# Reading a Binder Interface on Glycerol-3-Phosphate Cytidylyltransferase, One Edit at a Time

The surface covered here belongs to glycerol-3-phosphate cytidylyltransferase from Pseudomonadota. It is a mixed surface: greasy and charged side chains on strands, a rim of prolines in the loops, and a helical stretch with both an acidic and an aromatic residue. The binder is a small helical protein of 66 residues.

Target sequence: MQAGMMARNTGKQPPRLGGTIGAFDMLHVGHLRFLQLARSRCDFLRVGVGSDRLLQHSKHLKPVIDEQQRCELLRGLSCVNDVLVFDIGLDQTDAAVDFLCAWPIHVFFVSEDWAGSQRFKTLEPALLEKGIVCEWLPYTAGISSSDIRQRLERDHQ

Starting binder sequence: MATKEELKKNYKELIKSMLKNGFSLEEIKESLPESYPGDEERYEIALEVAEEMAEEFEKEEEEKEQ

This is the structural model for those sequences.
Amino acid sequence: MQAGMMARNTGKQPPRLGGTIGAFDMLHVGHLRFLQLARSRCDFLRVGVGSDRLLQHSKHLKPVIDEQQRCELLRGLSCVNDVLVFDIGLDQTDAAVDFLCAWPIHVFFVSEDWAGSQRFKTLEPALLEKGIVCEWLPYTAGISSSDIRQRLERDHQ
Amino acid sequence: MATKEELKKNYKELIKSMLKNGFSLEEIKESLPESYPGDEERYEIALEVAEEMAEEFEKEEEEKEQ
């Protein structure tokens, strides 16, 4: 019987549904590398994009690129299978868990530059209680919206 | 309530996207979490949507054989 069970591994595992969230404003190679790595760890990657309203309210920064264009850019990446916009604050753990369960997903990908954040100290165990595993992925240092903005200011002087 | 209808819309979008990415309806159903602790109603809604779309898919295949 064990030989027959071993043979069942020819790609017949249920698809692993992955997800991640972010602003993804001014899409750059750091975003791409993160998303490619996430996609390599799942069978289907869904990306949640914070709405313009949500980001302005929660991050105190108006996005440079509006939500519709941010989504269109992400949908153009081969490593991204689906994109949705979210308009709810995920700073409350119960709201975030409720939202992610509704996708649904098995794994939630988080950038390591969020390590130690207060948000994830409560969110990660709550997601695990629902069977959603967090996977922490490296992020490309030195490539960010702030870095791009700083370079542009120098070039225009 | 309003949340149930929003969930159905979201599940339809997910399943449609997975079909476009080459997953079969059987694979999609197998990928749905069977139970979130304390949230069994969402799983039942997701299965209901998947079954409805499975019926639509079978109907389309039968029409192609005509």

On the target, Leu17, Phe44, Arg46 and Asp82 come from strands. Pro14, Pro15, Asn81, Pro104 and His106 lie in loops, and Asp98 to Trp103 and Lys130 are helical. The binder's helix 1 runs over the strands and Ala102. Its helix 2 meets Pro14 and Pro15, and the loop after it, with Pro33 and Tyr36, covers Pro104 and Lys130. Arg42, in helix 3, forms a salt bridge with the target's Asp98.

Every structure and every effect on binding below is computed, taken from how a structure prediction model scores the interface; nothing was measured. Each variant is compared with the current lead, which changes only when a variant improves on it.

## 1. Methionine 18 to phenylalanine

Problem: Met18 sits in the binder's helix 1, against the target's Pro15, Leu17 and Phe44. What happens when an aromatic ring takes its place?

Solution: Computed binding goes down, and the starting design remains the current lead. Phe18 still lies against Leu17 and Phe44 but loses Pro15. A likely reason is shape: phenylalanine is bulkier and stiffer than methionine.

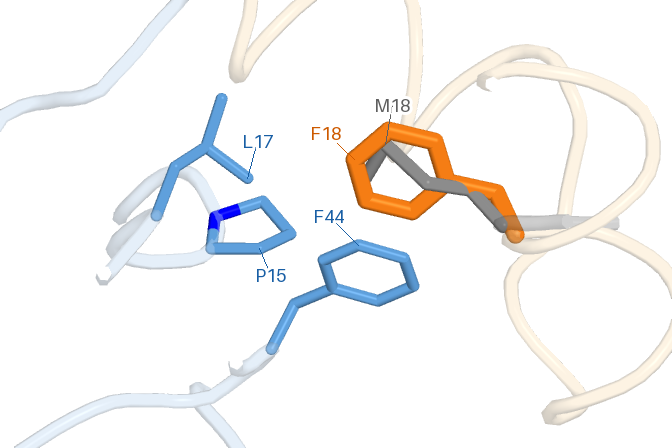
Methionine 18 (gray) to phenylalanine (orange), with the target's Pro15, Leu17 and Phe44 in blue. The close-ups each come from a single predicted structure, whose polar contacts are dashed; the description keeps to bonds found in a majority of the models.

## 2. Leucine 14 to methionine, glutamate 30 to lysine

Problem: Leu14, in helix 1, rests against the target's Phe44 and Arg46. Glu30, in helix 2, lies along Pro14. Can one greasy residue replace another while a charge is reversed?

Solution: Computed binding stays level, so neither edit is carried forward. Met14 keeps both neighbors and adds the target's Pro104, while Lys30 still covers Pro14. Proline carries no charge, which may be why reversing the charge beside it matters little.

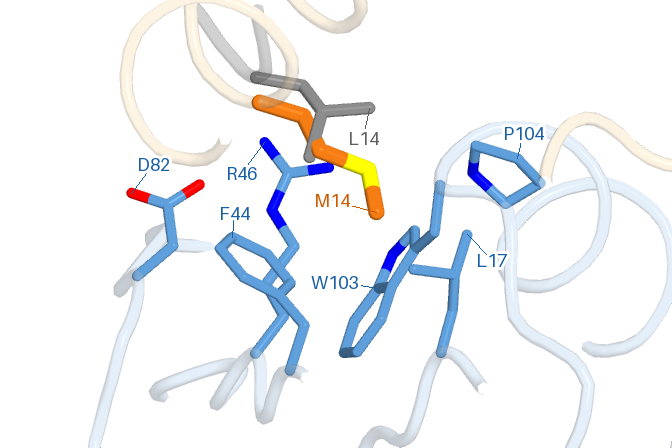
Leucine 14 to methionine, near the target's Leu17, Phe44, Arg46, Asp82, Trp103 and Pro104.

## 3. Leucine 14 to histidine

Problem: The same helix 1 position, where Leu14 touches the target's Phe44 and Arg46, now receives a ring that is also polar. Does the site accept it?

Solution: Computed binding goes up, and His14 is carried forward in the new current lead. The ring lies against the target's Leu17, Phe44 and Pro104. Nearby, the binder's Asn21 gains a hydrogen bond to the backbone of Asn81, while Asn10 loses its bonds to Arg46 and the backbone of Trp103. With gains and losses mixed, the cause is uncertain; a side chain both aromatic and polar may suit a spot bordered by greasy residues and an arginine.

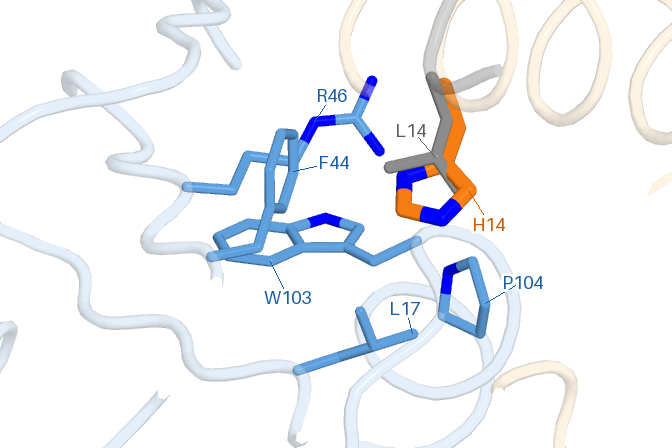
Leucine 14 to histidine, near the target's Leu17, Phe44, Arg46, Trp103 and Pro104.

## 4. Glutamate 13 to histidine

Problem: Next door in helix 1, Glu13 makes no lasting contact with the target. Would a histidine find a partner?

Solution: Computed binding is unchanged, and the current lead keeps Glu13. His13 does reach the target's Asp82, with a hydrogen bond and close packing, and the binder's Ser17 gains a hydrogen bond to the same residue. The new contacts look favorable, yet they don't explain why the prediction fails to move.

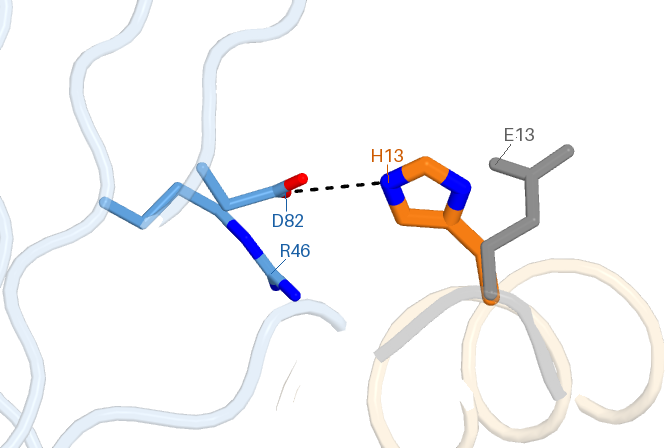
Glutamate 13 to histidine, near the target's Arg46 and Asp82.

## 5. Glutamate 34 to isoleucine

Problem: Glu34 sits in the loop after helix 2, without a stable contact on the target. Does a greasy residue do any better there?

Solution: It doesn't: computed binding goes down and Glu34 stays. Ile34 finds no lasting contact either, and nothing else at the interface changes notably. The contacts therefore leave the drop unexplained.

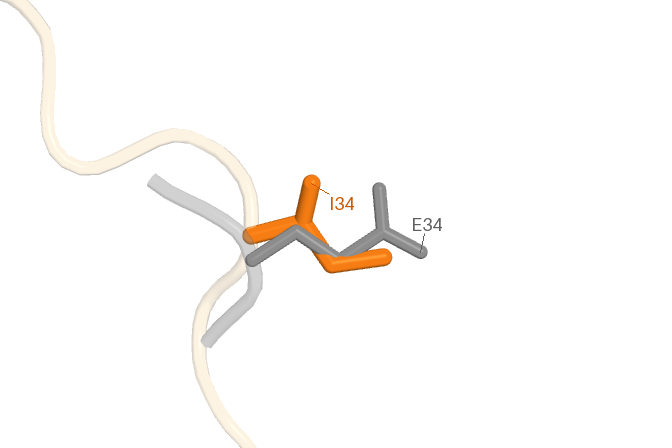
Glutamate 34 to isoleucine, with no target residue close enough to be drawn.

## 6. Proline 33 to lysine

Problem: Pro33 opens the same loop and rests against the target's Pro104. Can a long, charged side chain stand in for it?

Solution: Computed binding goes down by a large margin, and Pro33 is kept. Lys33 holds no stable contact. The binder's Ser31 and Ser35 pick up hydrogen bonds to the backbone of Pro15 and to His106, but Ser31 no longer packs against Pro15, Tyr36 leaves Cys101, and Asn21 drops its bond to the backbone of Asn81. Lysine, flexible and charged, is probably a poor substitute for proline's greasy contact with Pro104.

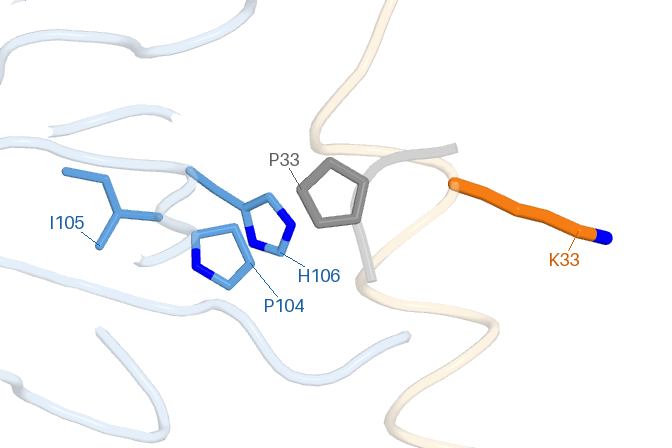
Proline 33 to lysine, near the target's Pro104, Ile105 and His106.

## 7. Tyrosine 36 to phenylalanine

Problem: Tyr36, also in this loop, lies against the target's Cys101, Pro104, Lys130 and Ile132, and its side chain hydrogen bonds to the backbone of Cys101 and Ile105. How much depends on the hydroxyl group?

Solution: Computed binding holds steady, and the current lead keeps Tyr36. Phe36 touches only Lys130 and Gly131, the hydrogen bonds are gone, and the binder's Pro37 lets go of Lys130. So many lost contacts would suggest a penalty; the contacts don't show why none appears.

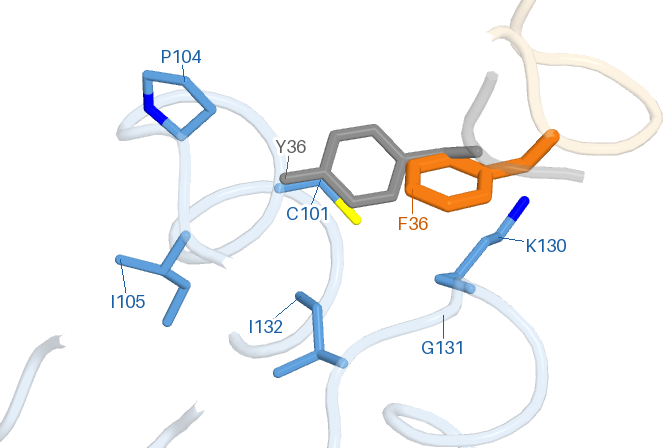
Tyrosine 36 to phenylalanine, near the target's Cys101, Pro104, Ile105, Lys130, Gly131 and Ile132.

## 8. Asparagine 10 to leucine, glutamate 13 to histidine

Problem: Asn10, in helix 1, only grazes the target's Arg46 and Ala102, and Glu13 has no lasting contact. What if both change together?

Solution: Computed binding goes up, and both edits join His14 in the new current lead. Leu10 just brushes Ala102, and His13 again bonds to Asp82. His14 shifts its contacts from Phe44 to Arg46, hydrogen bonding to that side chain and to the backbone of Trp103. Since His13 alone left the prediction level on this same background, Leu10 seems to matter, by itself or in combination, perhaps because a greasy side chain suits the neighborhood of Ala102.

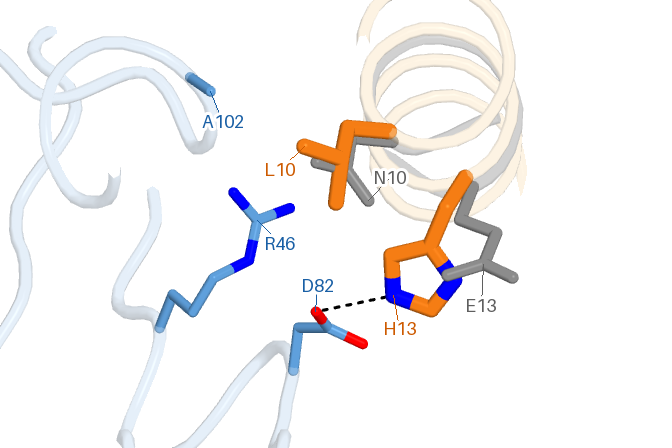
Asparagine 10 to leucine and glutamate 13 to histidine, near the target's Arg46, Asp82 and Ala102.

## 9. Glutamate 34 to isoleucine, on the newer lead

Problem: Glu34 still has no stable partner on the target. Does the isoleucine edit behave differently now that helix 1 has changed?

Solution: Computed binding goes down once more, and Glu34 stays. This time Ile34 does rest against the target's His106, and Tyr36 gains Pro104 while losing its bond to the backbone of Cys101. The binder's Asp39 also moves away from like-charged Asp98, which ought to help. The contacts don't settle why the edit costs binding, but the direction repeats.

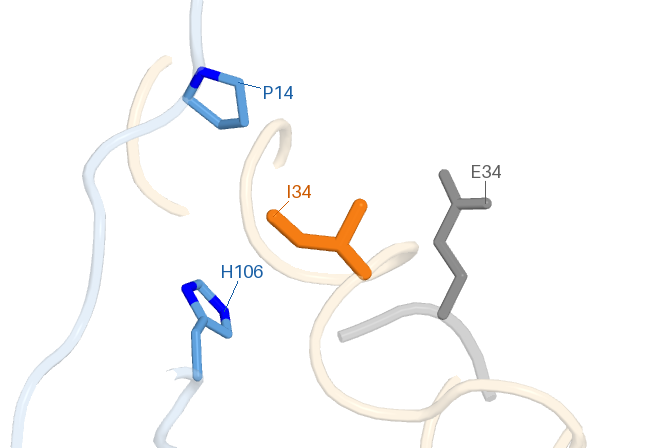
Glutamate 34 to isoleucine, with the old binder laid onto the new pose, near the target's Pro14 and His106.

## 10. Glutamate 30 to aspartate

Problem: Glu30, in helix 2, lies along the target's Pro14. Does shortening the side chain while keeping its charge matter?

Solution: Computed binding is level, and the current lead keeps Glu30. Asp30 still covers Pro14. The edit is small and the contact survives, which fits the flat result.

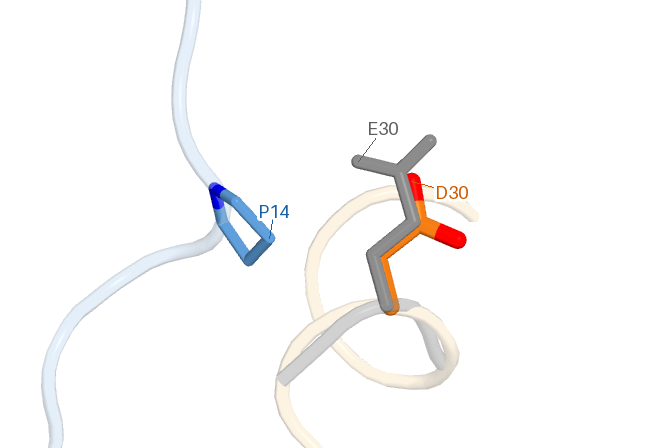
Glutamate 30 to aspartate, near the target's Pro14.

## 11. Glutamate 27 to threonine, glutamate 30 to leucine

Problem: Two helix 2 glutamates face the target's proline rim, Glu27 at Pro15 and Glu30 at Pro14. Can both acids go at once?

Solution: Computed binding goes down sharply, and both glutamates are retained. Thr27 and Leu30 keep their prolines, but His14 loses its bond to the backbone of Trp103, Met18 leaves Pro15 and Phe23 leaves Asp43. These losses hardly account for so large a drop, and the two edits can't be separated.

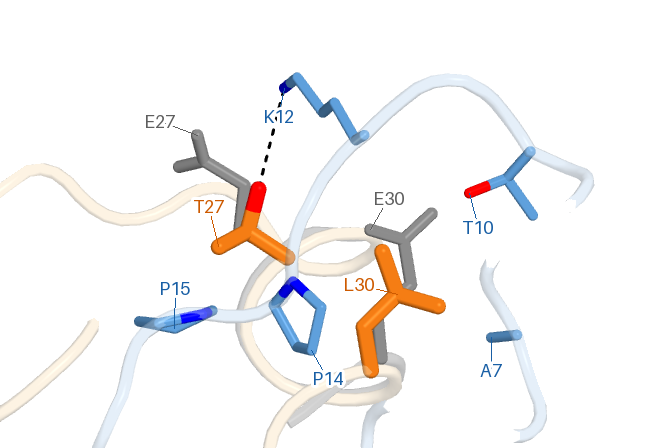
Glutamate 27 to threonine and glutamate 30 to leucine, near the target's Ala7, Thr10, Lys12, Pro14 and Pro15.

## 12. Asparagine 21 to leucine, tyrosine 36 to arginine

Problem: Asn21, late in helix 1, lies against the target's Phe44 and Asn81 and hydrogen bonds to both the side chain and backbone of Asn81. Tyr36 contacts Cys101 and Lys130, with a bond to the backbone of Cys101. What do a greasy residue and a charged one do instead?

Solution: Computed binding goes down, and neither edit is kept. Leu21 still touches Phe44 and Asn81 but without hydrogen bonds. Arg36 bonds to the backbone of Lys130 and packs there, while Pro37 loses its hold on that residue. Leucine's inability to hydrogen bond with Asn81 may contribute, though the share of each edit is unknown.

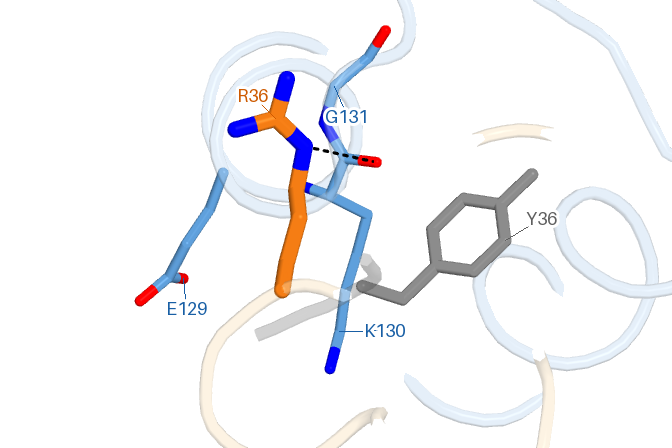
Tyrosine 36 to arginine, with the old binder laid onto the new pose, near the target's Glu129, Lys130 and Gly131.

## 13. Histidine 14 to leucine, glutamate 27 to valine

Problem: His14 now touches the target's Leu17, Arg46 and Pro104, with hydrogen bonds to Arg46 and the backbone of Trp103. Glu27 lies against Pro15. Can greasy residues serve at both places?

Solution: Computed binding goes down, so His14 and Glu27 remain. Leu14 keeps the packing but not the hydrogen bonds, and Val27 keeps Pro15. Leucine cannot make those polar contacts, a plausible part of the loss, although Val27 may share in it.

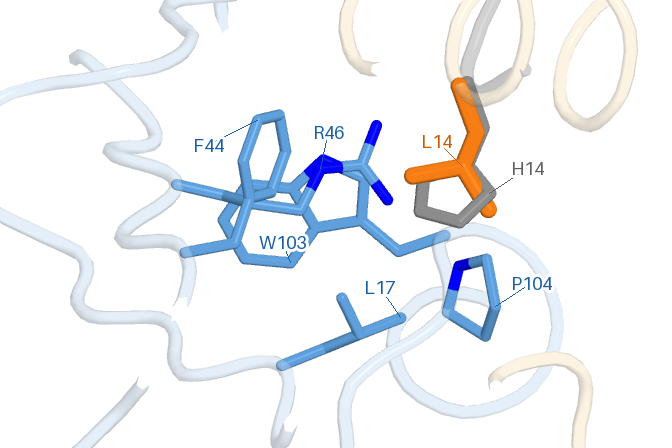
Histidine 14 to leucine, near the target's Leu17, Phe44, Arg46, Trp103 and Pro104.

## 14. Alanine 2 to leucine

Problem: Ala2, in the loop before helix 1, hydrogen bonds through its backbone to the target's Asp98. Is there use for a larger side chain?

Solution: Computed binding goes up, and Leu2 enters the new current lead alongside Leu10, His13 and His14. The backbone bond survives, and the side chain now covers Asp98 and Phe99. The likely gain is greasy contact with Phe99, which alanine is too small to provide.

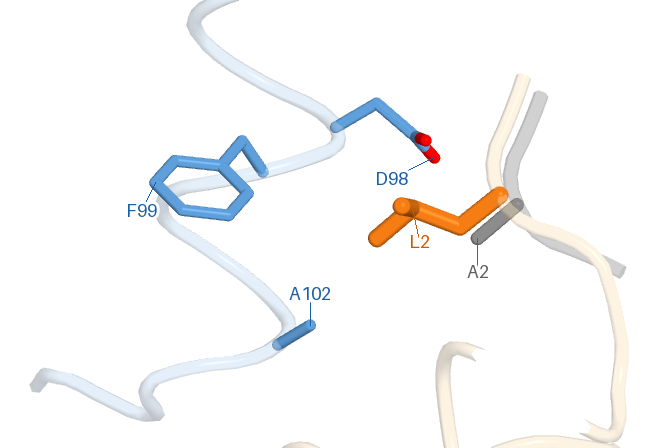
Alanine 2 to leucine, near the target's Asp98, Phe99 and Ala102.

## 15. Glutamate 30 to glutamine, serine 35 to alanine

Problem: Glu30 lies along the target's Pro14, while Ser35, in the loop after helix 2, has no lasting contact. Are their polar groups needed?

Solution: Computed binding stays put, and the current lead is unchanged. Gln30 still covers Pro14, Ala35 touches nothing stable, and Tyr36 loses Pro104. Removing a charge beside an uncharged proline may simply cost little.

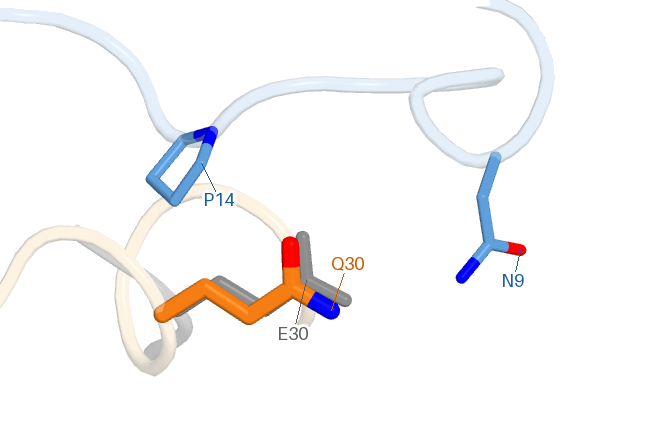
Glutamate 30 to glutamine, near the target's Asn9 and Pro14.

## 16. Glutamate 30 to glutamine, alone

Problem: Glu30 again starts against the target's Pro14. What does the glutamine do without the edit at Ser35?

Solution: Computed binding is again about equal, and Glu30 stays. Gln30 makes only light contact with the target's Lys12 and Pro14, and Tyr36 again leaves Pro104. This fits a position where the charge is of little consequence.

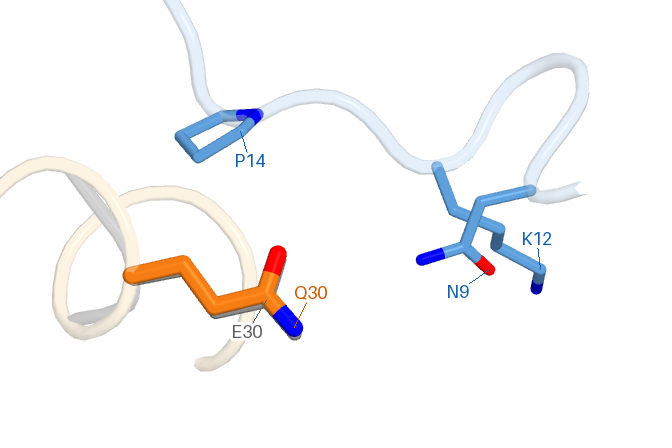
Glutamate 30 to glutamine, near the target's Asn9, Lys12 and Pro14.

## 17. Serine 24 to lysine

Problem: Ser24 sits in the loop between helices 1 and 2, with no stable contact on the target. Is it free to become a long, charged residue?

Solution: Computed binding goes down, and Ser24 is kept. Lys24 finds no lasting contact itself, but the whole binder shifts: Leu2 leaves Phe99, and His14 loses Leu17 and its bond to the backbone of Trp103. Those losses fit the decline, though the contacts don't show what drives the shift.

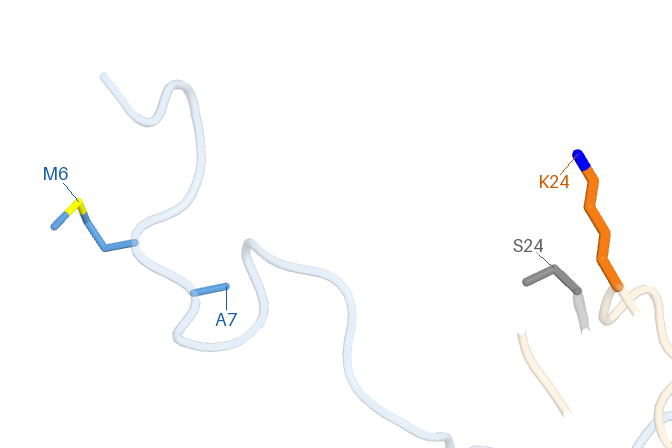
Serine 24 to lysine, near the target's Met6 and Ala7.

## The final design

The overall best is the lead from variant 14, carrying Leu2, Leu10, His13 and His14. Its computed binding is far above the starting design's, and the predicted interface is confident.

Final binder sequence: MLTKEELKKLYKHHIKSMLKNGFSLEEIKESLPESYPGDEERYEIALEVAEEMAEEFEKEEEEKEQ

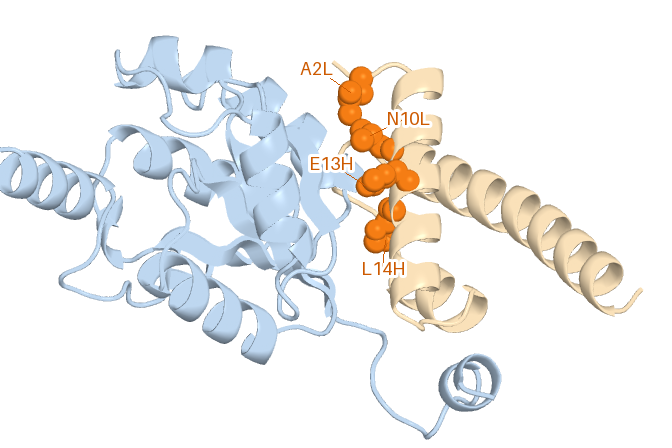
The whole final complex, target pale blue and binder pale orange, with the side chains that differ from the start as orange spheres.

## What this target wants from a binder

The predictions favor a helix 1 that combines greasy and polar contacts. Position 14 favors histidine, near Arg46 and the backbone of Trp103; leucine and methionine offer no advantage. Position 18 favors flexible methionine over phenylalanine against Pro15, Leu17 and Phe44. Leucine at 10 with histidine at 13 is favored as a pair, since histidine 13 alone changes nothing. Asparagine at 21 looks worth keeping for Asn81, although its replacement was only tested alongside another edit.

At the edge, a greasy side chain at position 2 is favored for covering Phe99. In the loop after helix 2, keep proline at 33 against Pro104, and avoid lysine there. Position 36 accepts tyrosine or phenylalanine; arginine is doubtful, having been tested only in a pair.

Along the proline rim, position 30 tolerates aspartate, glutamine and, in a pair, lysine. Replacing glutamate 27 coincided with losses both times, always with a second edit, so caution is wiser than a rule. Finally, a residue without contacts isn't automatically free to change: isoleucine at 34 and lysine at 24 are both disfavored.